Antibody Fv changes at the interface with bacterial MepB

Target, MepB: MKSQEILKNIFTNINIVKVENQNVDYEGMIFEDNKTVRYHSRLAKKTPKKGGYFVAFYERENNKNKPFNELISMDFLIILVDDESKKGIFIIPKTECIKRGIISSSTSKGKMAMRFYSNWCKNLNSTALKTQKWQSLYFKNL

Starting Fv, with heavy (H:) and light (L:) chains each numbered sequentially: VH: EVQLVESGGGLVKPGGSLKLSCAASGFTFSNYFMSWVRQSPEKRLEWVATINDNGSFSYYPDSVKGRFTISRDNAKNTLYLQMSSLRSDDTAIYYCTRIAFIGSPFEYWGQGTILTVSS VL: DIVVTQSPKFMSTSAGDRVSITCKARQDVGKMMNWYQQKPGQSPKLLIYRAKSRHTGVPDRFTGSGSGTDFTLTISSVQSEDVADYFCQQDESFPKTFGAGTKLELK

Predicted structure:
Amino acid sequence: MKSQEILKNIFTNINIVKVENQNVDYEGMIFEDNKTVRYHSRLAKKTPKKGGYFVAFYERENNKNKPFNELISMDFLIILVDDESKKGIFIIPKTECIKRGIISSSTSKGKMAMRFYSNWCKNLNSTALKTQKWQSLYFKNL
Amino acid sequence: EVQLVESGGGLVKPGGSLKLSCAASGFTFSNYFMSWVRQSPEKRLEWVATINDNGSFSYYPDSVKGRFTISRDNAKNTLYLQMSSLRSDDTAIYYCTRIAFIGSPFEYWGQGTILTVSS
Amino acid sequence: DIVVTQSPKFMSTSAGDRVSITCKARQDVGKMMNWYQQKPGQSPKLLIYRAKSRHTGVPDRFTGSGSGTDFTLTISSVQSEDVADYFCQQDESFPKTFGAGTKLELK
């Protein structure tokens, strides 16, 4: 998987816990570093007509797709970008995912997909620029 | 072997300015976020600044915001802290630290450089 | 700011003893608590991250535990080289904040 090749440049010891079938198109994967820190990763997709990169992240429960819930066993959400010569990674703590409404909680319905904007994304509308601003905190160039 | 070596500390009067440096070696500097953490004479630790891998984003606590500027030169493997409007409560040992990303610990620390702000 | 309260401030013990140092965060920080050791005359060194993960080279006599607001660092059999100040630090939100420290001495 492209995800594993990229991740080995950042993490020295990756223990793959699960490859997620419901997110195969985004290389959905659960892995651990030192068996104590748990990551959920996705490889984002470039889409032809919109800036940024698209990702789906959901759970399958009773044959229905649902957003991640705050009880999920996850410490960080990882979004990988591999766009020709440009590579990067978003490493976002679970608590930020809850705050931003990505993960469902008592205060949010959660999301099953969203866009991620690396620092090289240009000509973004005002909503996308606001999203890029907070996402940049967690973005690392590769 | 990861090495972080701070320099540029000294004695400064209140209101003065000083620039600290941290030389990094033993790792690919441009792959890491960097931070400054200080330790008061009472041994209290306080996070002071964090800068991302390419220097495009920086964070400060309210205690130093507007007075301190963190920067980096990835070609020289060097981290900087420009300090101005110094006060007596800025007196501390200043440590250069490495972090992998936001939410990771201060994993390696230099030996520190001493700043004393006194009239 | 998330205040982190560390206790005890001072501990005197005998070699081979089991000791525990506690940190209480004013707010829920999940697993985001780190522990640092500072030996006399040295800079801090990372011991434990994310409540219970040992940093490279840390002996297994050092154990971290807890989640939410209450965290403990335990040394199962104190050695002479463990004489140090110990600090916890929450990593949940900015500003990152530290406990006031615990000084461990041998009798």

All structures here were computed, and the binding outcomes were drawn from them without any measurement.

1. The first round tested L:p.Ser53Leu in CDR-L2, where the serine had hydrogen-bonded to MepB Thr36. The result was a predicted loss, so the starting Fv remained the working design. Leucine packed against the same threonine but had no hydroxyl to offer, suggesting that the polar contact was worth more than the added hydrocarbon.

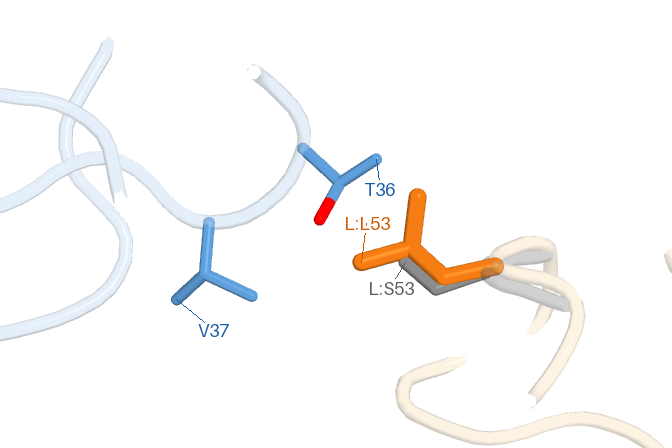
L:p.Ser53Leu near MepB Thr36 and Val37, with the old binder laid onto the new pose, the old side chain gray, the new one orange and target residues blue. Each close-up shows one of several predicted models, with close polar atoms joined by dashes; the discussion ignores those that don't recur across predictions.

2. H:p.Ser104His replaced a CDR-H3 serine that had no consistent target contact. It was predicted to boost binding and entered the working design. Histidine packed against MepB Leu137 and Tyr138 and hydrogen-bonded to the Leu137 backbone, probably because its polar ring reached a surface that serine could not. The pose also shifted: H:Phe33 gained MepB Leu137 and H:Asn54 bonded to MepB Asn119, while H:Asn31 and H:Ala100 lost backbone bonds to MepB Lys140.

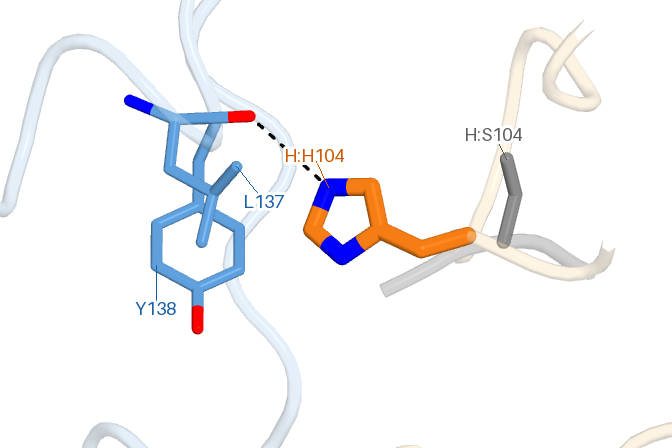
H:p.Ser104His beside MepB Leu137 and Tyr138, with the old binder laid onto the new pose.

3. H:p.Phe33Glu altered a CDR-H1 residue that lay against MepB Leu137 and Lys140. A large predicted loss followed, and phenylalanine stayed. Glutamate formed a salt bridge with the lysine but gave up the leucine, and several CDR-H2 contacts disappeared too. An ion pair apparently could not replace the broad nonpolar face of the ring.

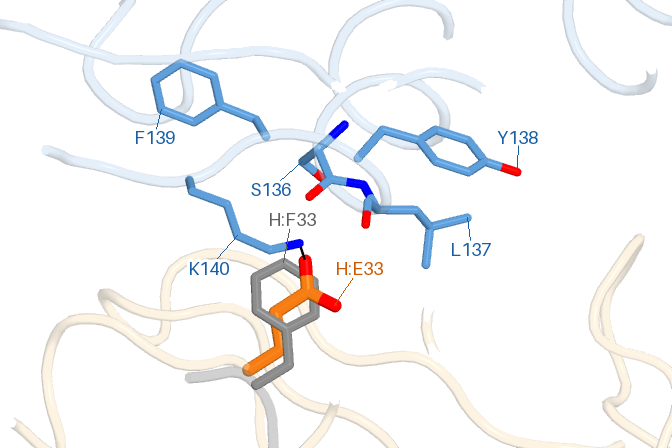
H:p.Phe33Glu with MepB Ser136, Leu137, Tyr138, Phe139 and Lys140.

4. In CDR-H3, H:p.Ile102Asp replaced a side chain nestled against MepB Phe11, Phe76 and Ile91. This was predicted to diminish binding sharply and was discarded. Aspartate found no lasting partner, and H:His104 no longer packed on MepB Leu137. A carboxylate is costly to strip of water, and this hydrophobic patch probably offered nothing in return.

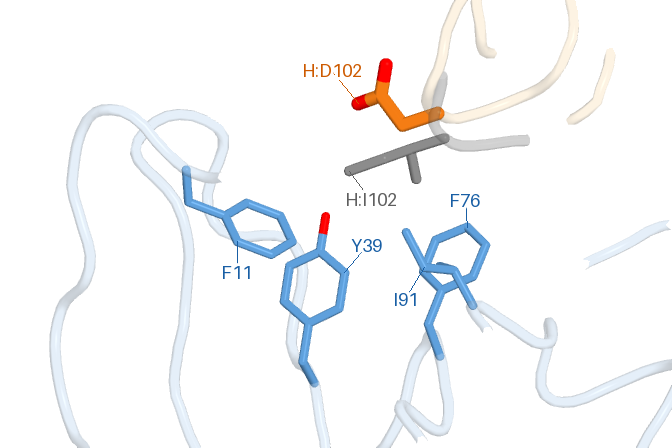
H:p.Ile102Asp with MepB Phe11, Tyr39, Phe76 and Ile91.

5. Next came H:p.Gly103Pro, at a CDR-H3 glycine that only grazed MepB Phe76. Predicted binding was essentially unchanged, and glycine was retained. Proline made no regular target contact, and a few interactions elsewhere dropped out, including the backbone bond from H:Phe101 to MepB Lys140. The loop seemed to tolerate a stiffer residue without profiting from it.

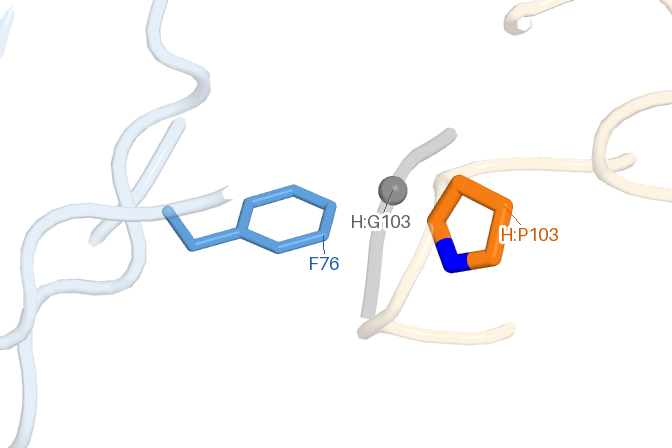
H:p.Gly103Pro near MepB Phe76.

6. This round combined H:p.Ser56Ala/p.Tyr59Met/p.Gly103Arg. H:Ser56 had brushed MepB Asn119, and H:Gly103 had brushed MepB Phe76. H:Tyr59, in CDR-H2, had packed on MepB Lys133 and Leu137 and hydrogen-bonded to Ser136 and the Leu137 backbone. The set brought a large predicted loss and was dropped. No reliable placement on MepB emerged. Removing tyrosine's ring and hydroxyl or crowding CDR-H3 with arginine could have contributed, but the effects could not be separated.

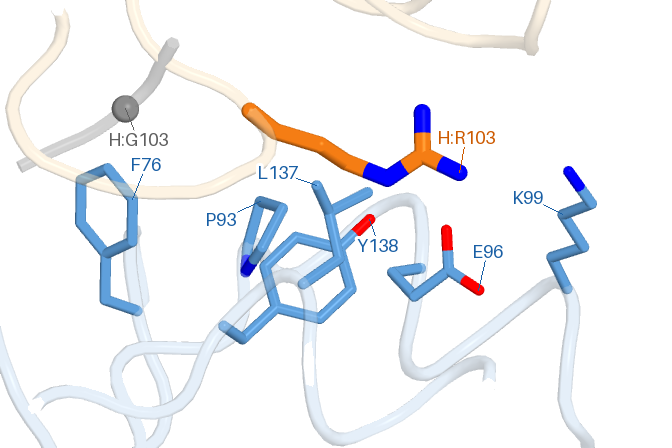
H:p.Gly103Arg, with the variant laid onto the earlier design's pose, amid MepB Phe76, Pro93, Glu96, Lys99, Leu137 and Tyr138.

7. H:p.Asp53Pro/p.Phe57Asn/p.His104Phe spanned CDR-H2 and CDR-H3. H:Asp53 had hydrogen-bonded to MepB Asn141, H:Phe57 had covered MepB Asn119, Gln132, Lys133 and Ser136, and H:His104 had engaged MepB Leu137 and Tyr138. Together the changes were predicted to diminish binding greatly, and none was kept. The modelled pose was too uncertain to yield contacts. Each change removed either hydrogen-bonding groups or an aromatic surface, so no single cause stood out.

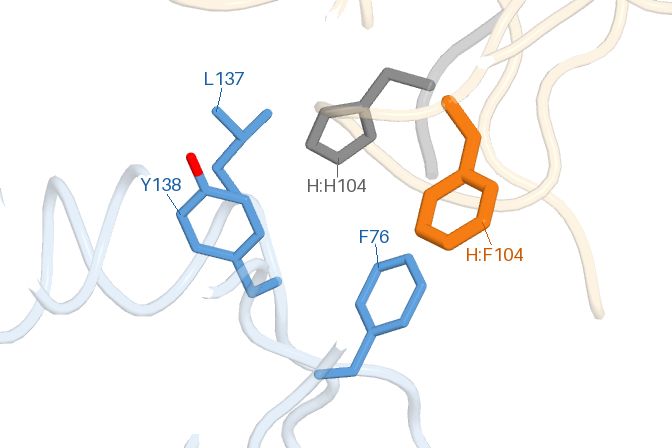
H:p.His104Phe, with the variant laid onto the earlier design's pose, near MepB Phe76, Leu137 and Tyr138.

8. H:p.His104Tyr exchanged the ring that packed on MepB Leu137 and Tyr138 and bonded to the Leu137 backbone. The outcome was a predicted loss, leaving histidine in place. Tyrosine packed on MepB Ile91, Tyr138 and Lys140 and bonded to the backbones of Ile91 and Tyr138. Its neighbors found new contacts, but H:Phe101 lost MepB Ile91 and H:Ile102 lost MepB Phe76. The longer side chain may have pushed the loop out of a better fit.

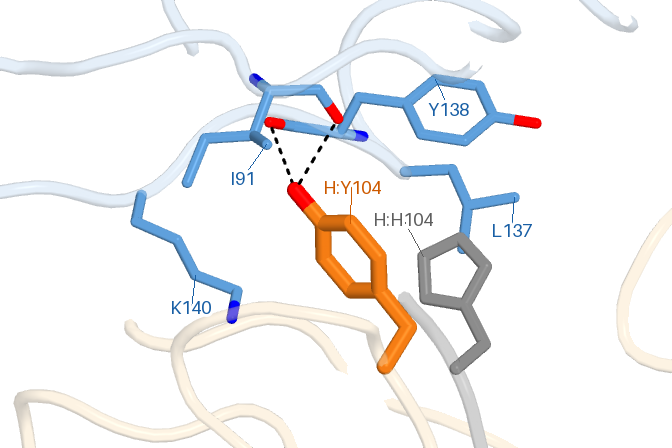
H:p.His104Tyr with MepB Ile91, Leu137, Tyr138 and Lys140.

9. H:p.Asp53Thr changed the CDR-H2 aspartate that rested against MepB Asn141 and bonded to both its side chain and backbone. The predicted loss was large, and aspartate was kept. This change alone left the complex without a dependable pose. Threonine, though polar, probably could not reproduce the reach and hydrogen-bond geometry of a carboxylate.

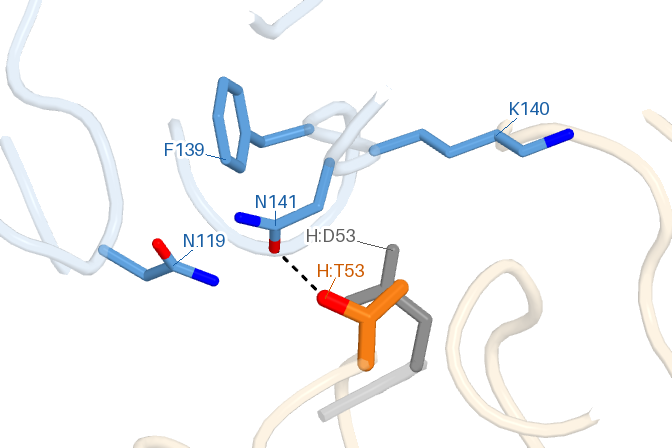
H:p.Asp53Thr with MepB Asn119, Phe139, Lys140 and Asn141.

10. H:p.Asn54Asp was tested with L:p.Gly30Met/p.Phe94Leu. H:Asn54 had bonded to MepB Asn119, L:Gly30 in CDR-L1 had skimmed MepB Thr95, and L:Phe94 in CDR-L3 had packed on MepB Leu137. The combination gave a predicted gain, and all three joined the working design. H:Asp54 bonded to both MepB Asn119 and Asn141, L:Met30 packed on MepB Thr95 and Ile98, and L:Leu94 preserved the leucine contact. Added hydrogen bonding and added packing were both plausible reasons, though no change was tested alone.

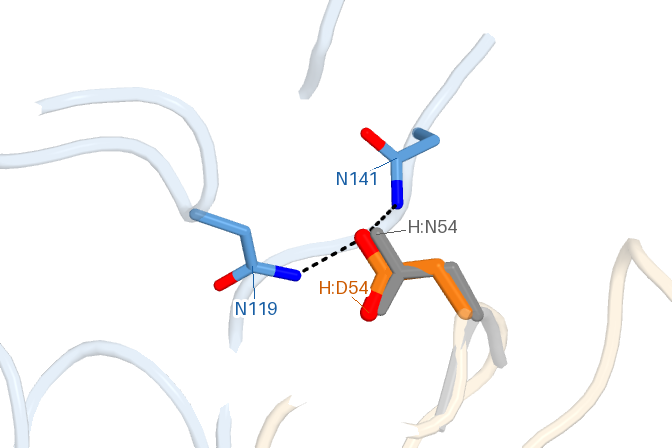
H:p.Asn54Asp beside MepB Asn119 and Asn141.

11. L:p.Lys96Tyr replaced a CDR-L3 lysine with no stable target partner. The change was predicted to boost binding and was carried forward. Tyrosine made only glancing contact with MepB Leu137, too little to explain the result. Removing a charge near that nonpolar residue, or better supporting the neighboring loops, might have helped.

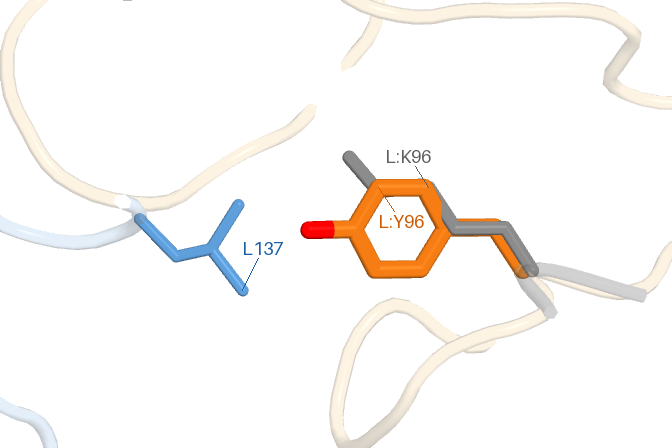
L:p.Lys96Tyr near MepB Leu137.

12. H:p.Phe57Trp enlarged the CDR-H2 ring lying across MepB Asn119, Gln132, Lys133 and Ser136. It produced a large predicted loss and was set aside. Tryptophan retained the last three partners and added a hydrogen bond to Ser136, but lost Asn119. The bulkier ring may have fitted poorly, although these modest contact differences did not account for the size of the effect.

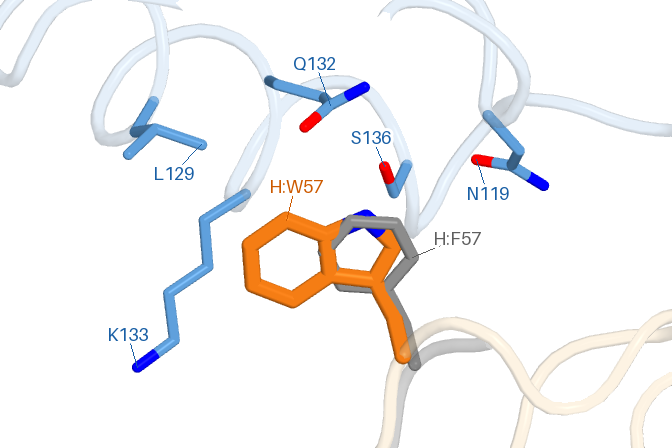
H:p.Phe57Trp with MepB Asn119, Leu129, Gln132, Lys133 and Ser136.

13. H:p.Phe33Ile/p.Ser56Arg was paired with L:p.Lys31Asp. H:Phe33 had packed on MepB Leu137, Phe139 and Lys140, H:Ser56 had lightly touched MepB Asn119, and L:Lys31 had formed a salt bridge with MepB Asp75. A predicted loss left the working design as it was. Isoleucine missed Phe139, and arginine bonded to the backbones of MepB Asn119 and Cys121 while H:Asp54 lost its bonds to the target. L:Asp31 put a negative charge beside MepB Asp75. Repulsion was a likely contributor, but it was not isolated.

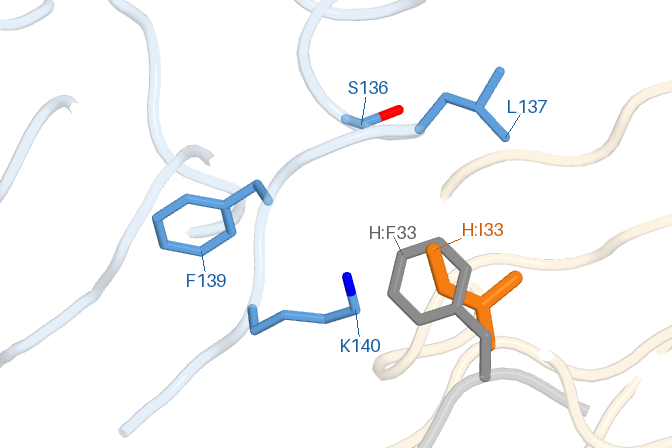
H:p.Phe33Ile with MepB Ser136, Leu137, Phe139 and Lys140.

14. H:p.Asn31Lys altered a CDR-H1 residue that no longer had a consistent target contact. Predicted binding held about level, and asparagine remained. Lysine only just reached MepB Lys140, suggesting that this position lay too far toward the rim for its charge to matter much.

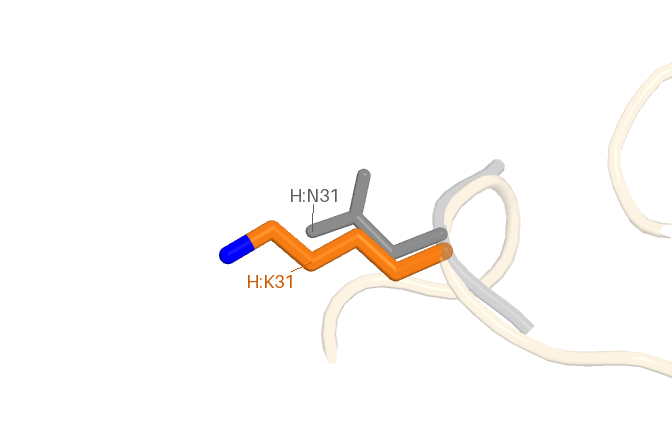
H:p.Asn31Lys, with no target residue close enough to be drawn.

15. H:p.Ile99Leu swapped isomers at a CDR-H3 position with no persistent target contact. The swap was predicted to diminish binding severely and was not adopted. Leucine also stayed clear of MepB, yet contacts elsewhere rearranged. Some new hydrogen bonds appeared, while H:Phe33 lost MepB Leu137 and H:Phe101 lost MepB Ile10 and its backbone bond to Lys140. Isoleucine's branching close to the backbone may have held the loop in shape.

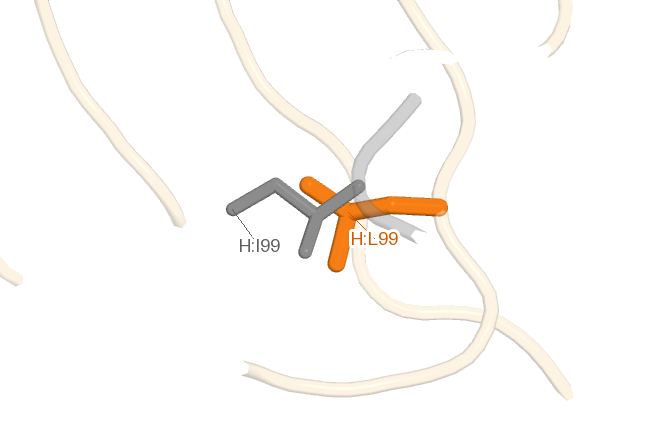
H:p.Ile99Leu, with no target residue near enough to appear.

16. H:p.Gly103Ser added a small polar side chain to the glycine at the edge of MepB Phe76. There was no appreciable predicted gain or loss, so glycine stayed. Serine packed against the ring, but that contact apparently contributed little, in keeping with the tolerance seen for proline.

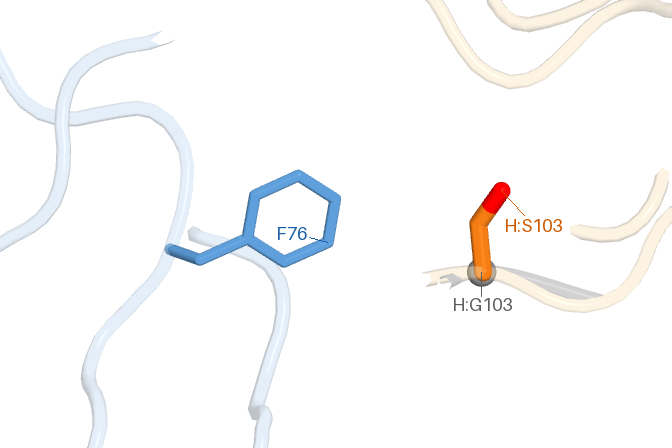
H:p.Gly103Ser beside MepB Phe76.

The best design overall was the working design from round 11, carrying H:p.Asn54Asp/p.His104 in the heavy chain, the latter from H:p.Ser104His, and L:p.Gly30Met/p.Phe94Leu/p.Lys96Tyr in the light chain. It showed a large predicted gain over the start and a confidently modelled interface.

Final Fv: VH: EVQLVESGGGLVKPGGSLKLSCAASGFTFSNYFMSWVRQSPEKRLEWVATINDDGSFSYYPDSVKGRFTISRDNAKNTLYLQMSSLRSDDTAIYYCTRIAFIGHPFEYWGQGTILTVSS VL: DIVVTQSPKFMSTSAGDRVSITCKARQDVMKMMNWYQQKPGQSPKLLIYRAKSRHTGVPDRFTGSGSGTDFTLTISSVQSEDVADYFCQQDESLPYTFGAGTKLELK

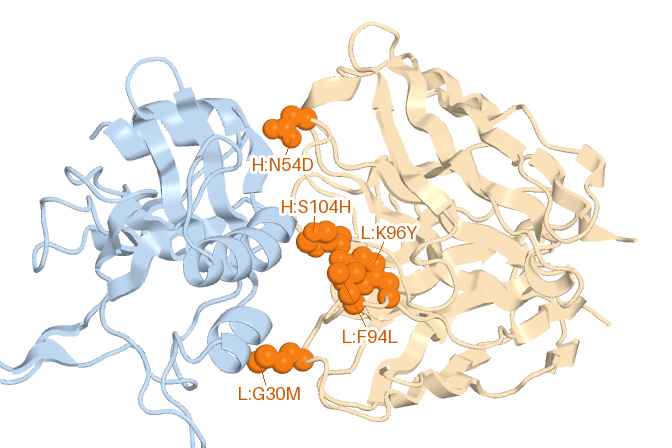
The whole final complex, with MepB pale blue, the Fv pale orange and side chains that differ from the start as orange spheres.

Against MepB, the predictions favored a hydrophobic CDR-H3 tip, with H:Phe101 on target Ile10, Ile91 and Lys140, and H:Ile102 on target Phe11, Phe76 and Ile91. They preferred isoleucine at H:99, apparently as support, and the compact polar ring of histidine at H:104. Target Leu137 was a hub, met by H:Phe33, H:Tyr59, H:His104 and L:Leu94, with L:Tyr96 at its fringe.

Around this core, the favored design placed carboxylates at H:53 and H:54 toward target Asn141 and Asn119, and phenylalanine at H:57 against the helix bearing target Gln132 to Ser136. Its light chain matched charges, with L:Lys31 and L:Arg50 facing target Asp75 and L:Glu92 facing target Lys99, while L:Met30 packed on target Lys94 and Thr95.

The predictions argued against acidic residues at H:33 and H:102, larger rings at H:57 and H:104, replacing H:Asp53 or H:Ile99 even with similar-sized residues, leucine at L:53 and, less certainly, a negative charge at L:31. The single changes tried at H:31 and H:103 made little difference.